# Minibinder designs against a bacterial VOC family protein

Target, a bacterial VOC family protein: MNVETYLFFNGKCEEALTFYQDLLGIEVSMLMKYDESPDQSICPPNCGDKVMHANFKIGDTSLMASDGDCAGEPNFAGFSLSFNVASEEEGIRIMEGLATNGKITMPLAPSFWGGLFGMVTDQYGMSWMVSVLEA

Starting minibinder: SSAEVLAARRELLRELDEYDEEEFEEVRRTRRFLRKGEAAGALPQFAGFVALARAFFDRNRGKWKRR

Backbone model:
């Protein structure tokens, strides 16, 4: 039995995954658009060029995403995506990159448990926790 | 099961081979969808793609010319 995260981007999925690929080096193993379905009756309004399903990985963790019914704005309340990086330079780069049209909610700084820690909400409303492990 | 879904995909791909995909884009699109959908990995999503393609095939094959 496995649990996997499924993220709804409400029309912005392909854009978001491209952004994460450029910044974080995520691996998108499959992305199926609604207009690729032979049965177009399952396509929500204005969803033709939008993502019906995608699989991707961040490091060793697999996630899924789609645009759902392509309506409204993404809602990522009540959770964060937390990951760690090996160097302060990489932590700064990632924090600044995710902050593009977003907001740093806790600047990268020393944590009471060791290393550096920061929080940022990106342009899609995704909350991230970035940890830099002490060497 | 994964074996049952893969078998259903193989059978549907075989059935699609009986139809003229050069004249009928729907045949090409169904084949492409089945092949690409396998990369979904997780069984529920892949099974869903196979079921969508099967339903579409059964509903529409009467409109297509055989090879």
């Amino acid at each position: 039995m496995n649990v996997e995260t499924y993220l709804f981007f409400n029309g912005k999925c392909e854009e978001a995954l491209t952004f994460y690929q450029d910044l974080l080096g995520i691996e998108v193993s499959m992305l199926m658009k609604y207009d690729e379905s032979p049965d177009q009756s399952i396509c929500p309004p204005n969803c033709g060029d939008k993502v019906m399903h995608a699989n991707f990985k961040i490091g060793d963790t697999s996630l899924m995403a789609s645009d759902g019914d392509c309506a409204g704005e993404p809602n990522f309340a009540g959770f964060s995506l937390s990951f760690n990086v090996a160097s302060e330079e990489e932590g700064i780069r990632i924090m600044e990159g995710l902050a593009t049209n977003g907001k740093i909610t806790m600047p990268l700084a020393p944590s009471f448990w060791g290393g550096l820690f920061g929080m940022v909400t990106d342009q899609y409303g995704m909350s991230w926790m970035v940890s830099v492990l002490e060497a | 099961s994964s074996a049952e879904v893969l078998a259903a995909r193989r059978e549907l791909l075989r059935e699609l081979d009986e139809y003229d995909e050069e004249e009928f884009e729907e045949v090409r699109r169904t084949r492409r969808f089945l092949r690409k959908g396998e990369a979904a990995g997780a069984l529920p999503q892949f099974a869903g793609f196979v079921a969508l393609a099967r339903a579409f095939f059964d509903r529409n094959r009467g409109k297509w010319k055989r090879r």

All structures here are computed rather than measured, so every effect on binding is a prediction.

## Design 1: F46Y

F46Y, in the binder's third helix, is predicted to impair binding relative to the starting design. Phe46 has no steady contact with the target, and adding a hydroxyl leaves the complex without a reliable pose. The contacts do not explain the loss.

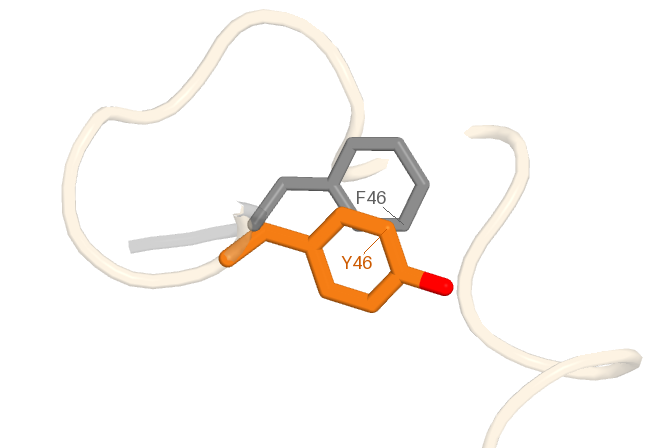
F46Y overlaid on the earlier pose, with the old side chain gray and the new one orange; target residues, blue in these close-ups, are too distant to appear. Throughout, dashed lines are the polar contacts of just the one model drawn; the text counts only contacts that most of the models share.

## Design 2: F56L

With F56L, also in the third helix, predicted binding is impaired. Phe56 rests against Pro38 and Asp39 in a target loop, whereas the leucine variant cannot be placed with confidence. Aromatic rings stack well against proline, and a smaller, branched side chain may cover it less effectively.

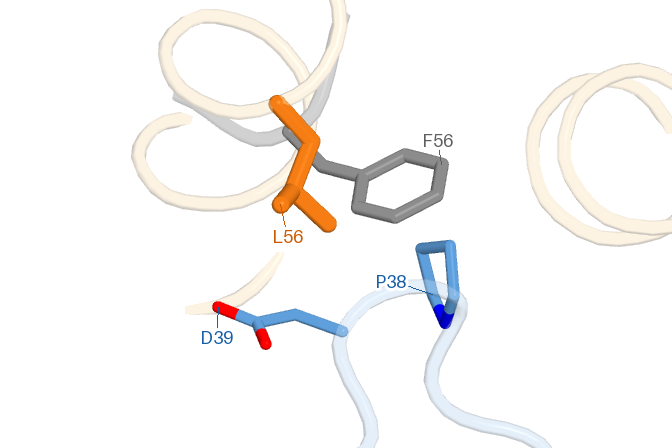
F56L overlaid on the earlier pose, beside target Pro38 and Asp39.

## Design 3: F33L

F33L, in the second helix, is predicted to impair binding. Phe33 lies against target Met32, Ser37, Pro38 and Met52, linking the strands to the loop. No dependable pose emerges with leucine, which probably lacks the breadth to span both surfaces.

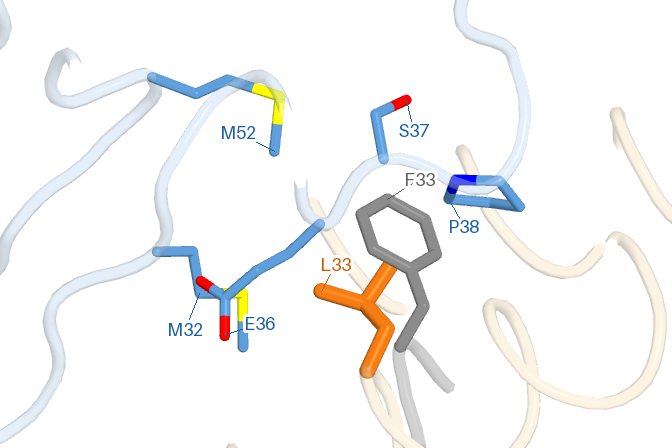
F33L with target Met32, Glu36, Ser37, Pro38 and Met52.

## Design 4: Q45E and F46Y

Together, Q45E and F46Y in the third helix are predicted to improve binding, and this design replaces the start as the running best. Glu45 keeps the contact that Gln45 makes with target His53, reaches Met64 and hydrogen bonds to Asn55, despite sitting near the like charge of target Glu4. Tyr46 now settles against Met30 and Met32, and binder Phe33 gains contact with target Glu36.

Since F46Y alone is unfavorable, the benefit appears to need Glu45, perhaps because its hydrogen bond helps seat the helix on the target's strands. Q45E is not tested alone, so the tyrosine's share is unknown.

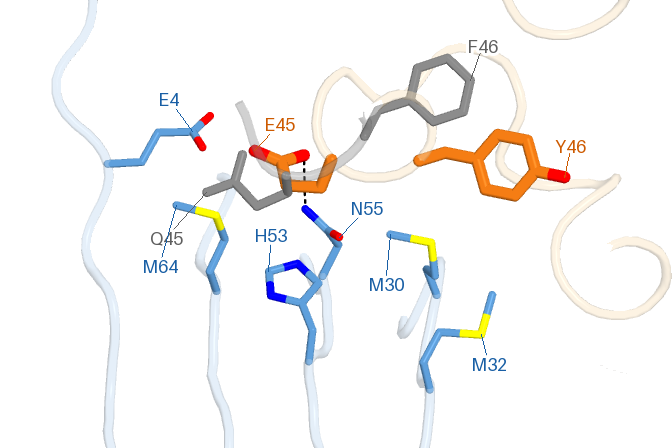
Q45E and F46Y with target Glu4, Met30, Met32, His53, Asn55 and Met64.

## Design 5: T30A and E45T

Combining T30A in the second helix with E45T in the third is predicted to impair binding. In the running best, Thr30 touches target Pro38 and Glu45 hydrogen bonds to Asn55. The variant's placement is uncertain. Both replacements are shorter and may fall short of these partners, though either could be responsible.

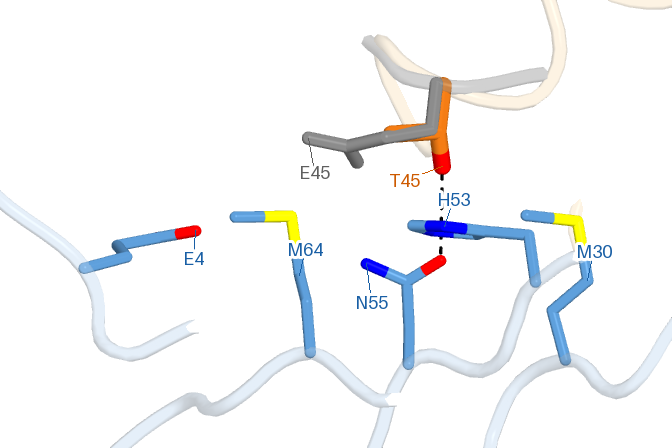
E45T with target Glu4, Met30, His53, Asn55 and Met64.

## Design 6: K36L and F49L

K36L and F49L are predicted to impair binding severely. Lys36, in the second helix, forms a salt bridge with target Glu36 and a hydrogen bond to the backbone of Leu31, neither of which a leucine side chain can make. Phe49, in the third, covers Met30, Met32, Met52 and His53. No trustworthy pose remains, plausibly because a polar anchor and a broad ring disappear together.

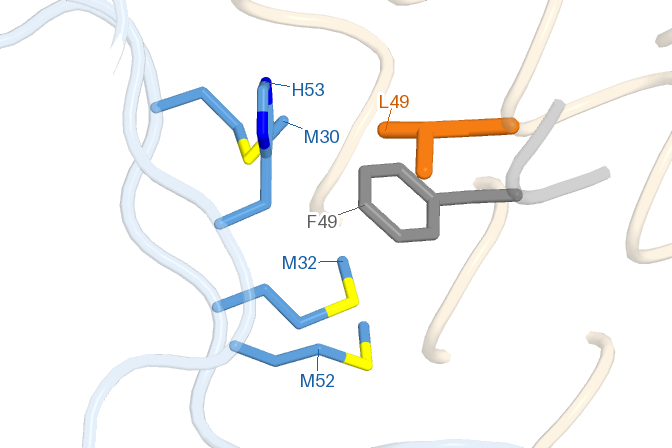
F49L with target Met30, Met32, Met52 and His53.

## Design 7: F33A and L43F

The pair F33A and L43F greatly impairs predicted binding. Alanine removes the ring that meets target Pro38 and Met52, while phenylalanine adds bulk to a binder loop where Leu43 touches Met30 and Asn55. The complex has no reliable arrangement. Losing Phe33 is a likely contributor, given design 3, but crowding at position 43 may also matter.

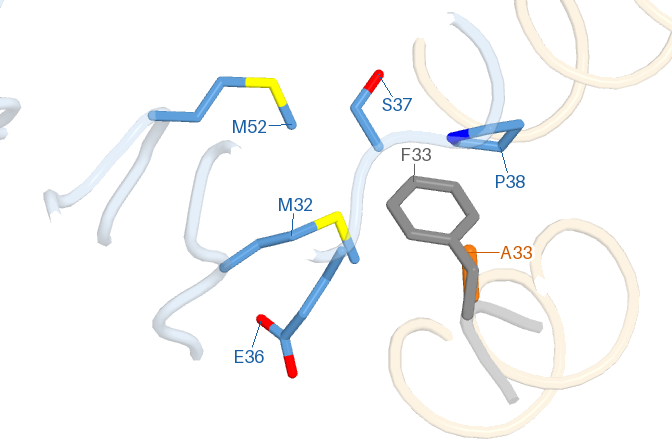
F33A with target Met32, Glu36, Ser37, Pro38 and Met52.

## Design 8: E45H and F49Y

A large impairment of binding is predicted for E45H with F49Y, both in the third helix. Their new contacts cannot be assigned with confidence. Histidine may not reproduce the hydrogen bond from Glu45 to target Asn55, and tyrosine brings a hydroxyl to the largely nonpolar methionine surface beneath Phe49. The two effects cannot be separated.

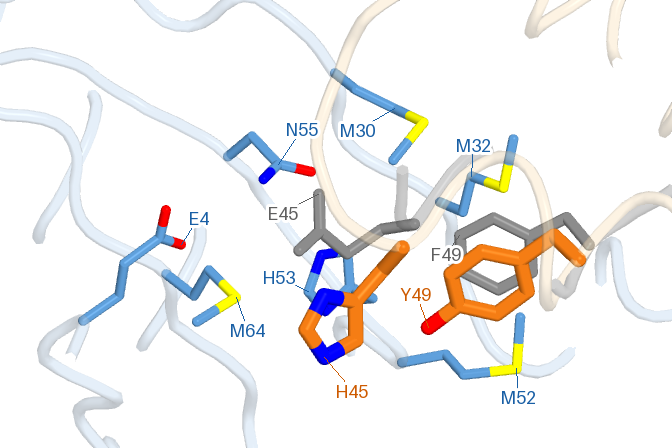
E45H and F49Y with target Glu4, Met30, Met32, Met52, His53, Asn55 and Met64.

## Design 9: Y46V

Y46V is predicted to impair binding. Tyr46 lies against target Met30 and Met32 in the running best, and the valine variant finds no convincing pose. Valine has less reach and is less suited to a helix, so it may weaken either the packing or the structure supporting it.

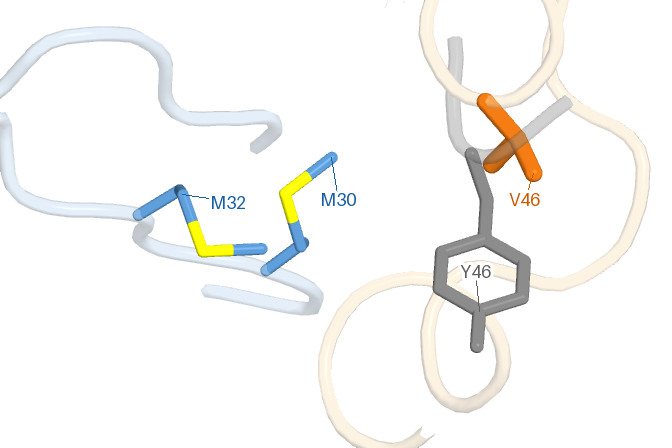
Y46V with target Met30 and Met32.

## Design 10: R29L and F56N

When R29L and F56N are combined, predicted binding is heavily impaired. Arg29, in the second helix, runs along target Glu36 to Pro38 and Gln40, donating hydrogen bonds to the backbone of Ser37 and Pro38. A leucine side chain cannot donate these, and asparagine removes the Phe56 ring from Pro38 and Asp39. The pose becomes uncertain, perhaps because both changes loosen the hold on the same loop.

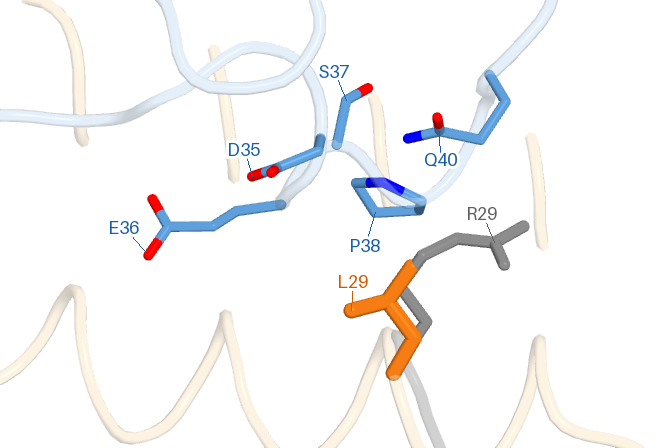
R29L overlaid on the earlier pose, beside target Asp35, Glu36, Ser37, Pro38 and Gln40.

## Design 11: G37L

G37L, in the second helix, is predicted to improve binding substantially and becomes part of the running best. Gly37 only grazes target Met32, whereas leucine packs against it. The gain plausibly comes from filling a gap beside a flexible, nonpolar side chain, and leucine also favors a helix more than glycine does.

The surrounding interface adjusts. Binder Tyr46 gains a hydrogen bond to target Asn55, while binder Arg29, Phe33 and Leu43 lose contact with target Gln40, Glu36 and Met30, respectively.

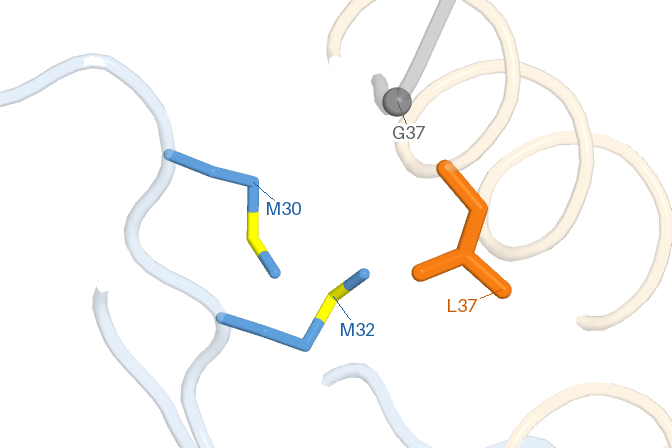
G37L with target Met30 and Met32.

## Design 12: A40E

A40E, about a turn farther along the second helix, is predicted to impair binding sharply. Ala40 fits against target Met30, but glutamate makes no steady contact. Binder Arg29, Leu37 and Glu45 also lose their packing with target Pro38, Met32 and Met64, respectively. A larger, charged side chain seems to suit this nonpolar spot poorly, unsettling the wider interface.

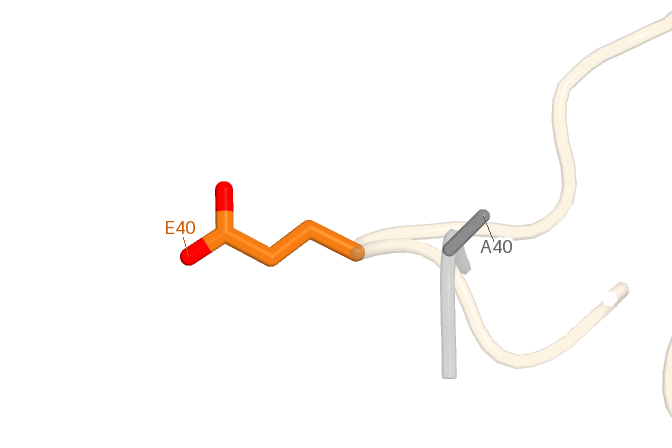
A40E with the earlier binder overlaid on the new pose, and no target residue near enough to show.

## Design 13: S1G

S1G is predicted to leave binding essentially unchanged, and it is not carried forward. Neither serine nor glycine at the binder's N-terminus makes a lasting contact with the target, consistent with a position that contributes little.

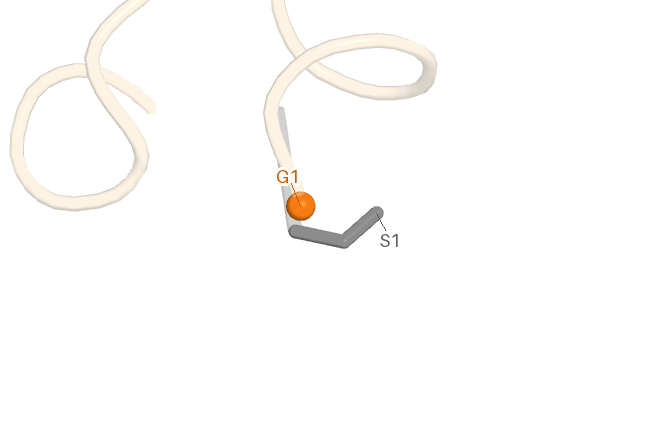
S1G, with no target residue near enough to show.

## Design 14: F33W and K36R

F33W with K36R, both in the second helix, is predicted to impair binding greatly. These changes preserve aromatic character and positive charge, yet yield no reliable pose. Phe33 and Lys36 both touch target Met32, so bulkier replacements may crowd each other there. Arginine might also miss the geometry that lets lysine reach both target Glu36 and the Leu31 backbone.

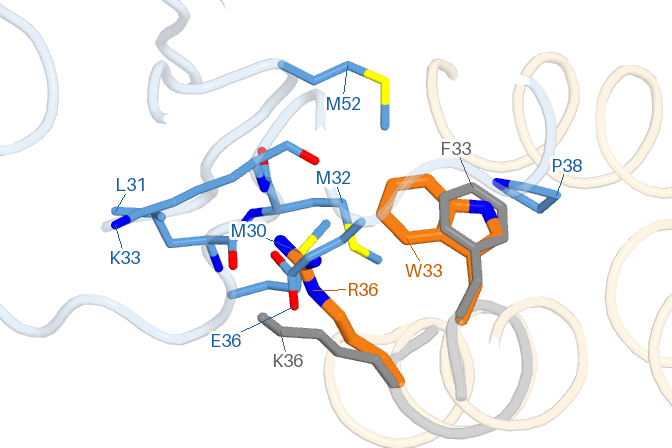
F33W and K36R overlaid on the earlier pose, beside target Met30, Leu31, Met32, Lys33, Glu36, Pro38 and Met52.

## Design 15: T30W and A40L

Predicted binding is severely impaired by T30W and A40L. In the running best, these small second-helix residues touch target Pro38 and Met30, respectively. The enlarged variant cannot be positioned confidently. Unlike position 37, one or both sites may have no room to spare, even for a hydrophobic side chain.

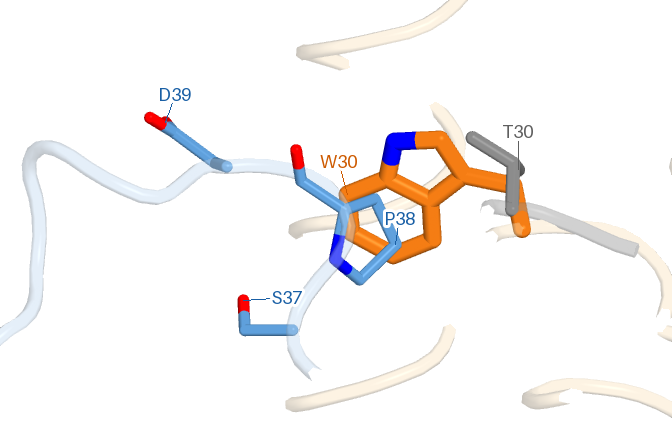
T30W overlaid on the earlier pose, beside target Ser37, Pro38 and Asp39.

## Design 16: L52A

L52A, in the third helix, is predicted to impair binding. Leu52 touches target Pro38, while alanine has no steady contact, and binder Phe33 also loses its packing against target Met52. The cost may come from the direct loss, from the disturbance at Phe33, or from both.

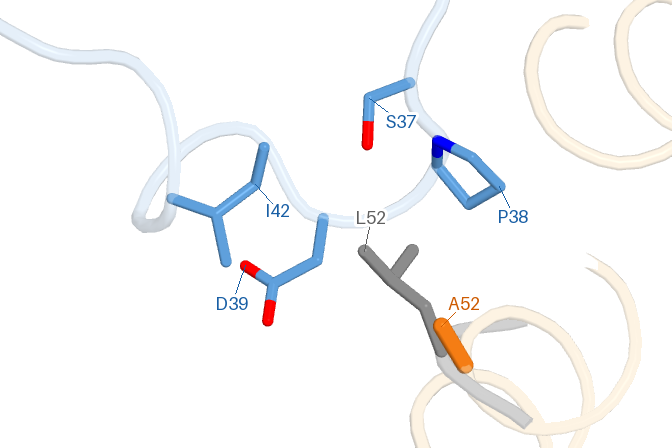
L52A with target Ser37, Pro38, Asp39 and Ile42.

## Design 17: F33L and F49Y

F33L plus F49Y is predicted to impair binding markedly, and no dependable pose is found. In the running best, both phenylalanines meet target Met52, with Phe33 extending to Met32 and the loop, and Phe49 to His53. F33L is already unfavorable alone in the starting design. F49Y may add to the cost, but it appears only in pairs, so its own effect stays uncertain.

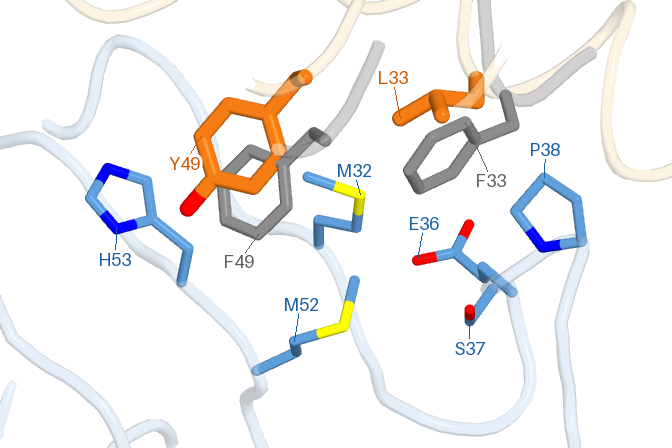
F33L and F49Y with target Met32, Glu36, Ser37, Pro38, Met52 and His53.

## Design 18: R9I and L52S

R9I in the first helix and L52S in the third are predicted to improve binding, and both enter the running best. Position 9 has no steady target contact before or after, and Ser52 gives up the leucine's contact with target Pro38. Binder Lys36 gains packing against target Met30 and loses it against Glu36, though the salt bridge persists.

These contacts do not readily explain the gain, and neither change can take the credit alone. Both alanine and serine at position 52 lose Pro38, so that contact is evidently dispensable in some settings. Here Phe33 keeps its contact with target Met52, which may partly account for the difference from design 16.

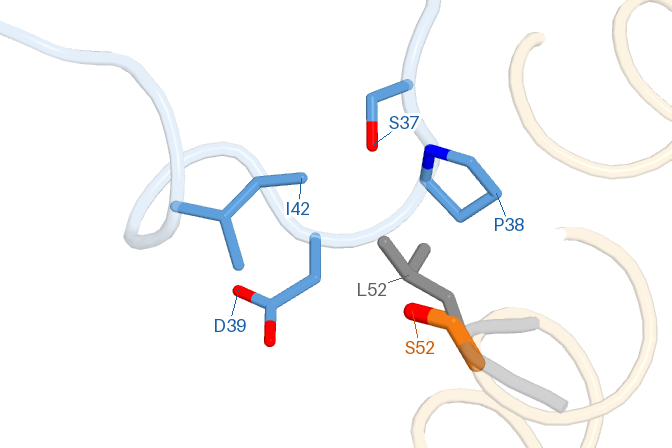
L52S with target Ser37, Pro38, Asp39 and Ile42.

## The overall best

Design 18 is the overall best, carrying R9I, G37L, Q45E, F46Y and L52S. Its interface is modeled with confidence, and it is predicted to bind far better than the start.

Final minibinder: SSAEVLAAIRELLRELDEYDEEEFEEVRRTRRFLRKLEAAGALPEYAGFVASARAFFDRNRGKWKRR

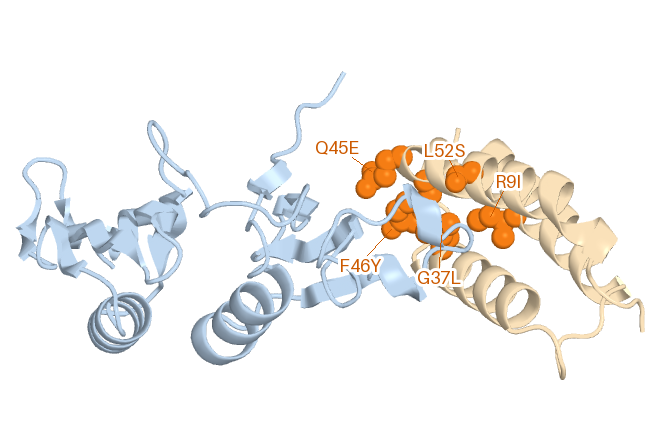
The final complex, with the target pale blue, the binder pale orange and the side chains that differ from the start as orange spheres.

## What this target wants from a binder

The predictions favor close nonpolar packing over the target's strand methionines, Met30, Met32 and Met52, supplied by the binder's second and third helices. Phe33 bridges the methionines and the neighboring loop, and Phe49 covers Met52 and His53. Leucine at position 37, against Met32, gives the clearest gain from a single change, while Met30 suits a small nonpolar residue at position 40.

Along the target's Ser37 to Asp39 loop, the favored designs keep Phe56 and a compact Thr30 against Pro38. Binder Arg29 donates hydrogen bonds to the loop backbone, and Arg59 pairs with Asp39, although that salt bridge is never tested. Nearby, Lys36 engages target Glu36 and the Leu31 backbone. On the strands, Glu45 and Tyr46 are favored as a pair, both ending up hydrogen bonded to Asn55.

The predictions argue against shrinking the rings at positions 33, 46 and 56, placing glutamate at position 40, or trimming position 52 to alanine, although serine there is favored alongside Ile9. Evidence from paired changes also cautions, less specifically, against replacing Arg29, Lys36, Glu45 or Phe49, and against adding bulk at positions 30, 33, 40 and 43.